# Editing a nanobody against photosystem I assembly protein Ycf3

The target is Ycf3 from *Thermosynechococcus vestitus*: MPRSQRNDNFIDKTFTVMADLILKVLPTSSQSKTAFAYYRDGMSAQADGEYAEALENYQAALELEEDPTDRSYILYNIGLIHASNGEHEKALEYYHQALELNPRMPQALNNIAVIYHYLGTQAEEQQRLEEAEQFFDRAADYWKRAIQLAPNNYIEAQNWLKTTGRSNIDVYF

The starting nanobody, numbered sequentially along its chain, is: QLQLVESGGGLVQAGGSMRLSCAASRNIISYFMGWHRQAPGKQRELVAKIEGVYTTYADSVKGRFTISRDNTKNTVYLQMNSLKVEDTAVYYCAAESPLTPKTYWGQGTQVTVSS

The two are predicted to dock like this:
Amino acid sequence: MPRSQRNDNFIDKTFTVMADLILKVLPTSSQSKTAFAYYRDGMSAQADGEYAEALENYQAALELEEDPTDRSYILYNIGLIHASNGEHEKALEYYHQALELNPRMPQALNNIAVIYHYLGTQAEEQQRLEEAEQFFDRAADYWKRAIQLAPNNYIEAQNWLKTTGRSNIDVYF
Amino acid sequence: QLQLVESGGGLVQAGGSMRLSCAASRNIISYFMGWHRQAPGKQRELVAKIEGVYTTYADSVKGRFTISRDNTKNTVYLQMNSLKVEDTAVYYCAAESPLTPKTYWGQGTQVTVSS
Repeated sequence: MPRSQRNDNFIDKTFTVMADLILKVLPTSSQSKTAFAYYRDGMSAQADGEYAEALENYQAALELEEDPTDRSYILYNIGLIHASNGEHEKALEYYHQALELNPRMPQALNNIAVIYHYLGTQAEEQQRLEEAEQFFDRAADYWKRAIQLAPNNYIEAQNWLKTTGRSNIDVYF
Repeated sequence: QLQLVESGGGLVQAGGSMRLSCAASRNIISYFMGWHRQAPGKQRELVAKIEGVYTTYADSVKGRFTISRDNTKNTVYLQMNSLKVEDTAVYYCAAESPLTPKTYWGQGTQVTVSS
């Protein structure tokens, strides 16, 4: 059956069922309150699919927000927008920036894994089997890291790791 | 197109230290960056790799070598301590693309450890 016309730039939906926005705790400073307002407006625009407006608000939030954890949430949401547009390298860049500031963010680790799984699936469909295995190994590494942080989550990823024999792959230190 | 330029190699006495640098021509935060080395008559081998905040080391260099990077300078470093004669090699910077299995290589820098 032919595939319907749609935006194929989005991450593989089997593993990215919910690209959820991250809500942060209430701010405690005047500058953080202003940054939070931009962040909230960015989230609202993103939920409406107004990605250009969302990015403008997130950039304004980043210019004001100084807390590394709060900055990581903004960076993660920017990554989601790029992933939604199929801009995989940019999405990876923002997810890695978020992880540099907040290494314990399983959502970013999961979404990196989903990108690599998608790339593996694409390579497999094109009979580039060595490339596909390399991408799947990258996906497995990131899912193991996410599962280590949130062991009761990512059930589909956990099942995929078991059925493909990848549950033994060492996580990078 | 990614270009990698190594620097910092040279001659050092055993037990000494040396830092190698690899400057990239673009943002490398999503790349798998690494150092490889090739001693005379041997195959090129992985020394250290960094991806995001995650690092991996060959057993022969663990505890002596440290890979790091400064993404604001698009630069990766290899700090080499407690150098041994066996560490003598040409050291190559490598970058693996996130979206394709393409590896970019620098020209290499000679490290010579004298006894």

All structures and outcomes here are computed predictions, with no binding measurements behind them.

## Round 1: Tyr55

The binder takes tyrosine in place of Thr55, and its predicted grip loosens greatly. Neither side chain at this CDR2 position holds a steady contact, so the cost may be indirect. Elsewhere, the binder loses a hydrogen bond to target Tyr142, a salt bridge to Glu93 and packing against Tyr116. Thr55 stays.

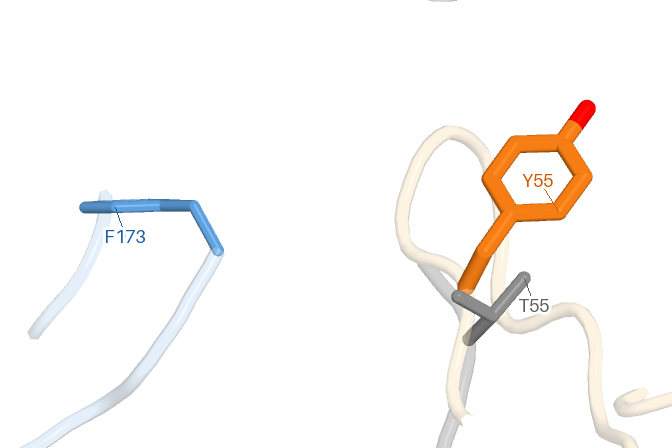
Tyrosine in place of Thr55 near target Phe173, with the old side chain gray, the new one orange and the target's residues blue. The close-ups each come from a single predicted structure, whose polar contacts are dashed; the text follows the consensus of the predictions, so the two can differ.

## Round 2: Leu32

The binding prediction for leucine in place of Phe32 is essentially no change. In CDR1, the phenylalanine rests against target Tyr116 and Arg138, whereas leucine only grazes Arg138. Binder Arg26 also loses its salt bridges to target Glu89 and Glu93, though other contacts form. The ring seems dispensable, but the edit is not kept.

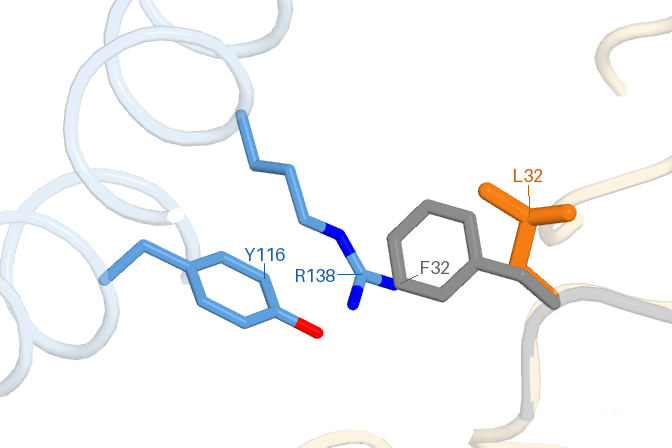
Leucine in place of Phe32, with target Tyr116 and Arg138.

## Round 3: Ala32, Ile53 and Phe54

With alanine in place of Phe32, isoleucine in place of Val53 and phenylalanine in place of Tyr54, predicted affinity is gained. In CDR2, Ile53 extends the valine's contact with target Glu100 to Leu99 and Pro103. Phe54 keeps target Arg145 and adds Leu109 and Tyr142, while Ala32 only brushes Arg138. Broader nonpolar packing by CDR2 is a plausible cause, though no edit is tested alone. All three carry forward.

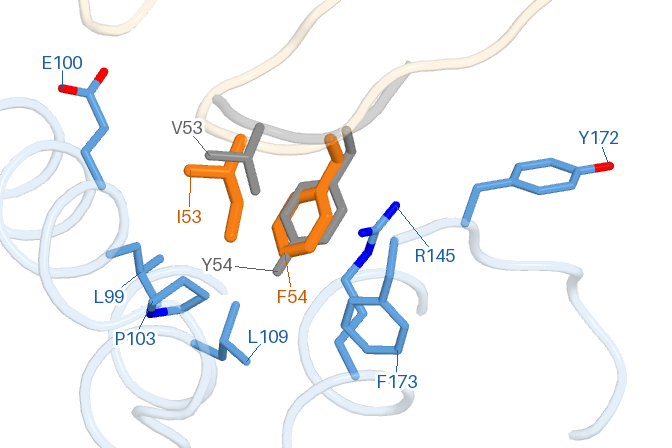
Phenylalanine in place of Tyr54 and isoleucine in place of Val53, with target Leu99, Glu100, Pro103, Leu109 and Arg145.

## Round 4: Arg102

The binder receives arginine in place of Lys102, and its modelled grip stays about as it was. The edit preserves a positive charge in CDR3, and neither residue steadily touches the target. Peripheral contacts shift at no net cost, including loss of the salt bridge between binder Glu51 and target Arg138. Lys102 remains.

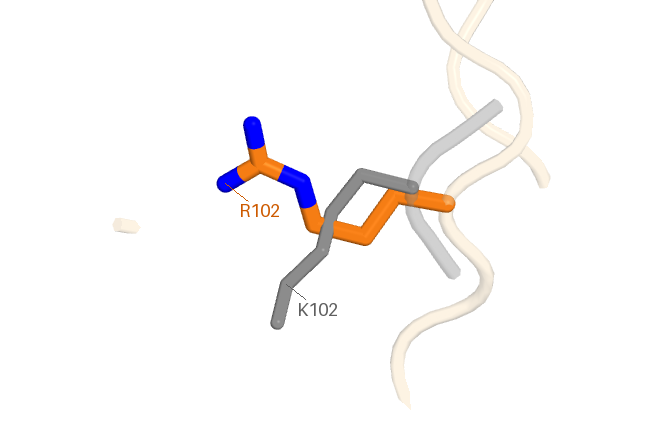
Arginine in place of Lys102, with no target residue near enough to draw.

## Round 5: Ser51

The computed call for serine in place of Glu51 is a large loss of binding. The glutamate pairs with target Arg138 and both lies against and hydrogen-bonds to Tyr142. Serine keeps only the hydrogen bond, and CDR1 loses polar contacts with target Glu89 and Glu93. Since round 4 sheds the Arg138 bridge harmlessly, the glutamate's reach along Tyr142 may matter more than that pairing. Glu51 stays.

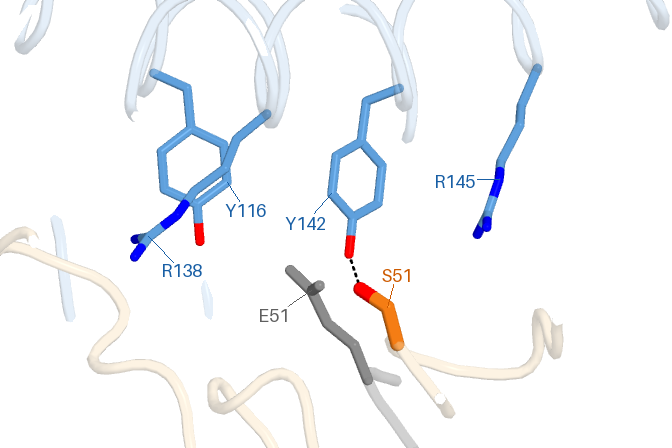
Serine in place of Glu51, with target Tyr116, Arg138, Tyr142 and Arg145.

## Round 6: Leu52, Trp97 and Arg101

As a result of leucine in place of Gly52, tryptophan in place of Ser97 and arginine in place of Pro101, much predicted affinity is lost. Beforehand, Gly52 skims target His96, Ser97 makes a backbone hydrogen bond with Arg138, and Pro101 meets Glu131. The variant cannot be placed reliably on the target, so its contacts are unknown. Crowding by three larger side chains is only a possibility. None is kept.

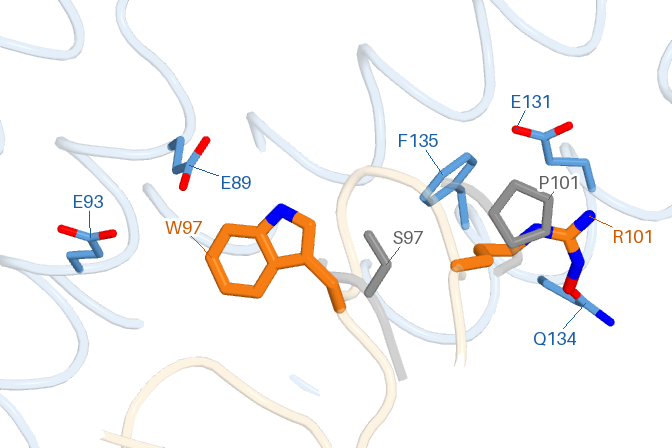
Arginine in place of Pro101 and tryptophan in place of Ser97, with target Glu89, Glu93, Glu131, Gln134 and Phe135.

## Round 7: Ala30, Ser56 and Asp97

The binder takes alanine in place of Ser30, serine in place of Thr56 and aspartate in place of Ser97, and its predicted grip tightens. Ala30 trades a hydrogen bond to target Glu89 for light contacts around Leu92. Ser56 just reaches target Phe173, and Asp97 grazes Arg138 without the former backbone hydrogen bond. An acid may suit that arginine's surroundings, but these faint contacts do not explain the gain. This becomes the best design so far.

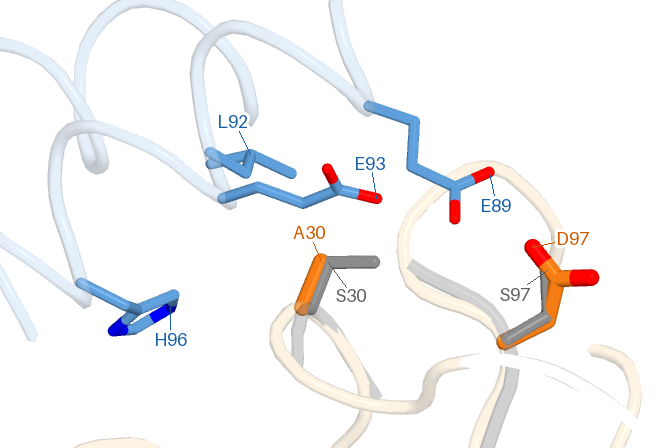
Alanine in place of Ser30 and aspartate in place of Ser97, with target Glu89, Leu92, Glu93 and His96.

## Round 8: Tyr96

The binding prediction for tyrosine in place of Glu96 is no real change. Neither residue has a steady target partner in this comparison, which may be why a ring can replace a charge. Glu96 is retained.

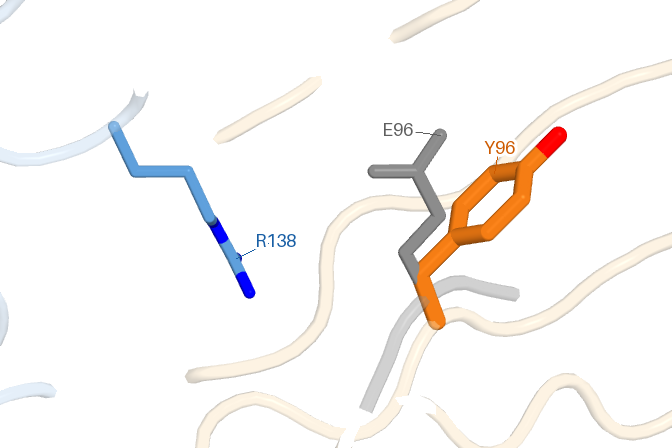
Tyrosine in place of Glu96, with target Arg138.

## Round 9: Leu101

With leucine in place of Pro101, a little predicted affinity is gained. Proline rests only against target Glu131, while leucine also covers Gln134 and Phe135, probably because its longer nonpolar side chain reaches further along the helix. Binder Ala30 and Pro98 also settle against target Leu92, and binder Glu96 pairs with Arg138. Leu101 joins the best design so far.

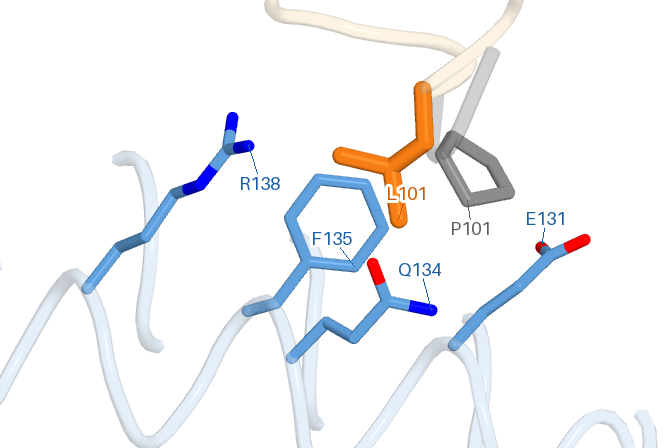
Leucine in place of Pro101, with target Glu131, Gln134, Phe135 and Arg138.

## Round 10: Asn26, Ile51 and Asp54

The binder receives asparagine in place of Arg26, isoleucine in place of Glu51 and aspartate in place of Phe54, and its modelled grip loosens sharply. Asn26 lacks the salt bridge to target Glu89, and Ile51 leaves Tyr142 to lie against Tyr172 and Phe173. Asp54 pairs with target Arg145 but gives up Leu109 and Tyr142. The new charge pair apparently cannot offset these losses, whose separate costs are unknown. The edits are dropped.

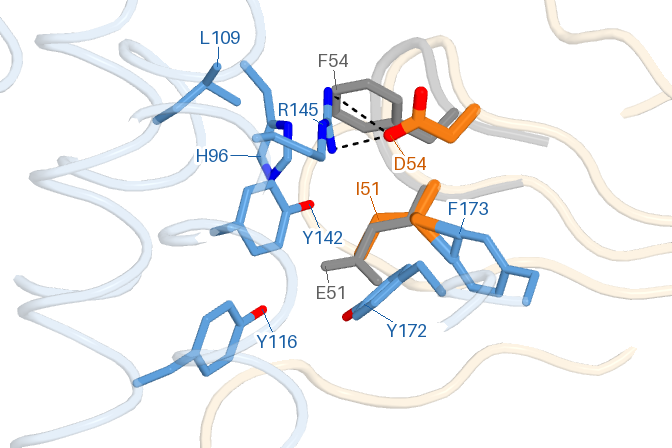
Isoleucine in place of Glu51 and aspartate in place of Phe54, with target Leu109, Tyr142, Arg145, Tyr172 and Phe173.

## Round 11: His26, Asn29 and Tyr99

The computed call for histidine in place of Arg26, asparagine in place of Ile29 and tyrosine in place of Leu99 is a large loss of binding. His26 has no steady partner, and Asn29 leaves target Glu93 and Gln97 to hydrogen-bond with Glu100. Tyr99 adds target Leu92 and Leu119 to the leucine's His88 and Glu89. However, the whole binder shifts and Ile53 loses target Leu99 and Glu100, which may outweigh the additions. Nothing carries forward.

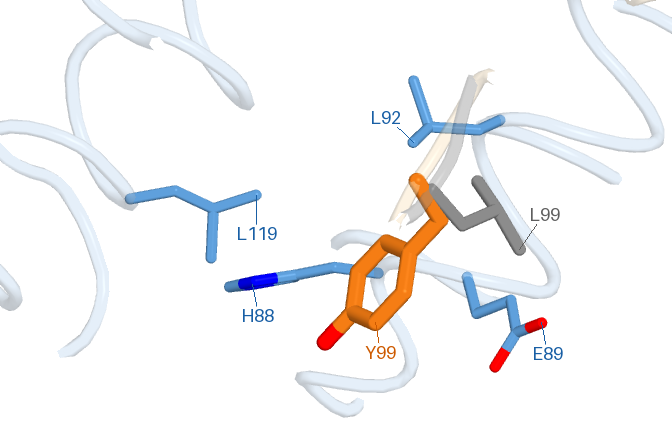
Tyrosine in place of Leu99, with target His88, Glu89, Leu92 and Leu119 and the old binder overlaid on the new pose.

## Round 12: Ser29, Met32 and Thr56

With serine in place of Ile29, methionine in place of Ala32 and threonine in place of Ser56, predicted affinity is neither clearly gained nor lost. Ser29 only skims the target, Met32 touches target Phe173 as alanine does, and Thr56 has no lasting contact. New contacts from binder His36 and Leu46 to Phe173 may compensate for thinner CDR1 packing. The best design so far stands.

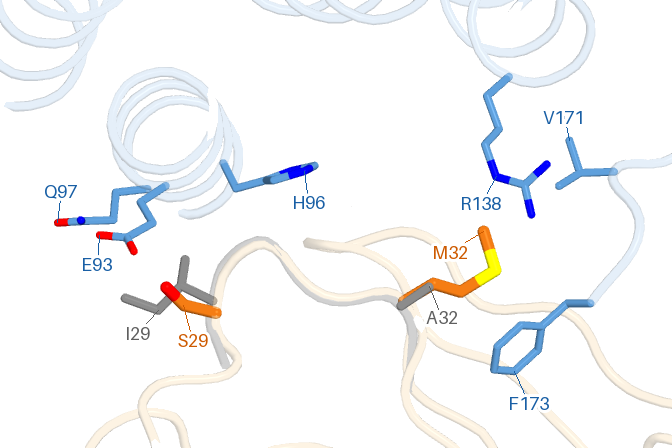
Serine in place of Ile29 and methionine in place of Ala32, with target Glu93, His96, Gln97 and Phe173.

## Round 13: Trp30, Trp56 and Val101

The binder takes tryptophan in place of both Ala30 and Ser56, and valine in place of Leu101, and its predicted grip loosens. Trp30 spreads from target Leu92 onto Glu89 and Glu93, and Trp56 meets Tyr172. The shorter Val101 loses target Glu131, while binder Phe54 and Pro98 part from Tyr142 and Leu92, respectively. The added bulk may displace useful packing. These edits are set aside.

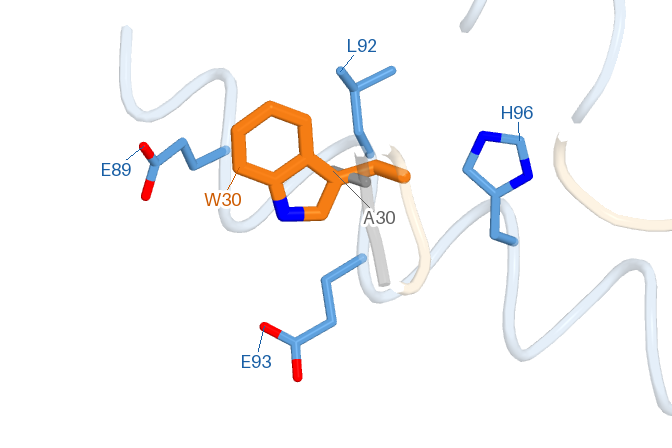
Tryptophan in place of Ala30, with target Glu89, Leu92, Glu93 and His96.

## Round 14: Tyr30, Trp98 and Thr99

The binding prediction for tyrosine in place of Ala30, tryptophan in place of Pro98 and threonine in place of Leu99 is a large loss. Tyr30 leaves target Leu92 for Glu89 and Glu93, Trp98 exchanges Tyr116 for Glu93 and His96, and Thr99 adds Leu119. Meanwhile, binder Arg26, Ile29 and Asn71 lose target Glu89, Gln97 and Glu100, respectively. Two large rings may crowd this helix, though threonine could contribute. None is kept.

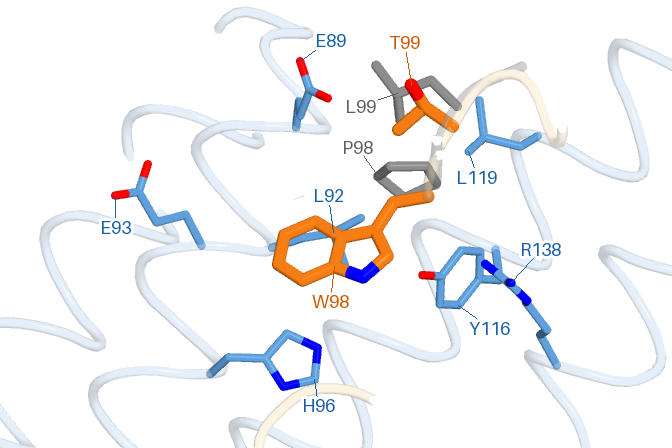
Tryptophan in place of Pro98 and threonine in place of Leu99, with target Glu89, Leu92, Glu93, His96, Tyr116 and Leu119.

## The final design

The best design overall comes from round 9 and is predicted to bind far better than the start, with a confidently modelled interface. It combines Ala30, Ala32, Ile53, Phe54, Ser56, Asp97 and Leu101.

Its sequence is: QLQLVESGGGLVQAGGSMRLSCAASRNIIAYAMGWHRQAPGKQRELVAKIEGIFTSYADSVKGRFTISRDNTKNTVYLQMNSLKVEDTAVYYCAAEDPLTLKTYWGQGTQVTVSS

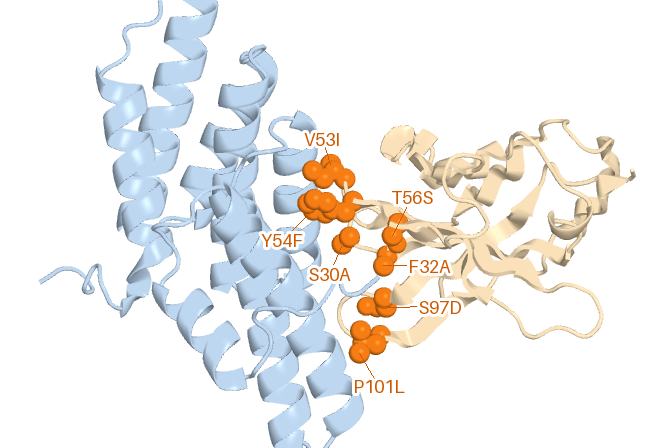
The final complex, with the target pale blue, the binder pale orange and side chains that differ from the start as orange spheres.

## What Ycf3 wants from a binder

In CDR2, the predictions favor glutamate at 51 against target Tyr142, alongside nonpolar side chains: Ile53 on target Leu99, Glu100 and Pro103, and Phe54 on Leu109, Tyr142 and Arg145. In CDR3, they favor Pro98 on target Leu92 and Tyr116, Leu99 on His88 and Glu89 and, slightly, Leu101 along Glu131, Gln134 and Phe135. The preferred CDR1 sets a small Ala30 against target Leu92 and pairs Arg26 with Glu89, though that bridge can lapse without harm. Apart from positions 51 and 101, these preferences rest on grouped edits.

Binder positions 32, 96 and 102 tolerate the replacements tried. The predictions disfavor serine at 51, tyrosine at 55, and combinations that add bulk at 30, 52, 56, 97 or 98, even where the larger side chains touch more of the target.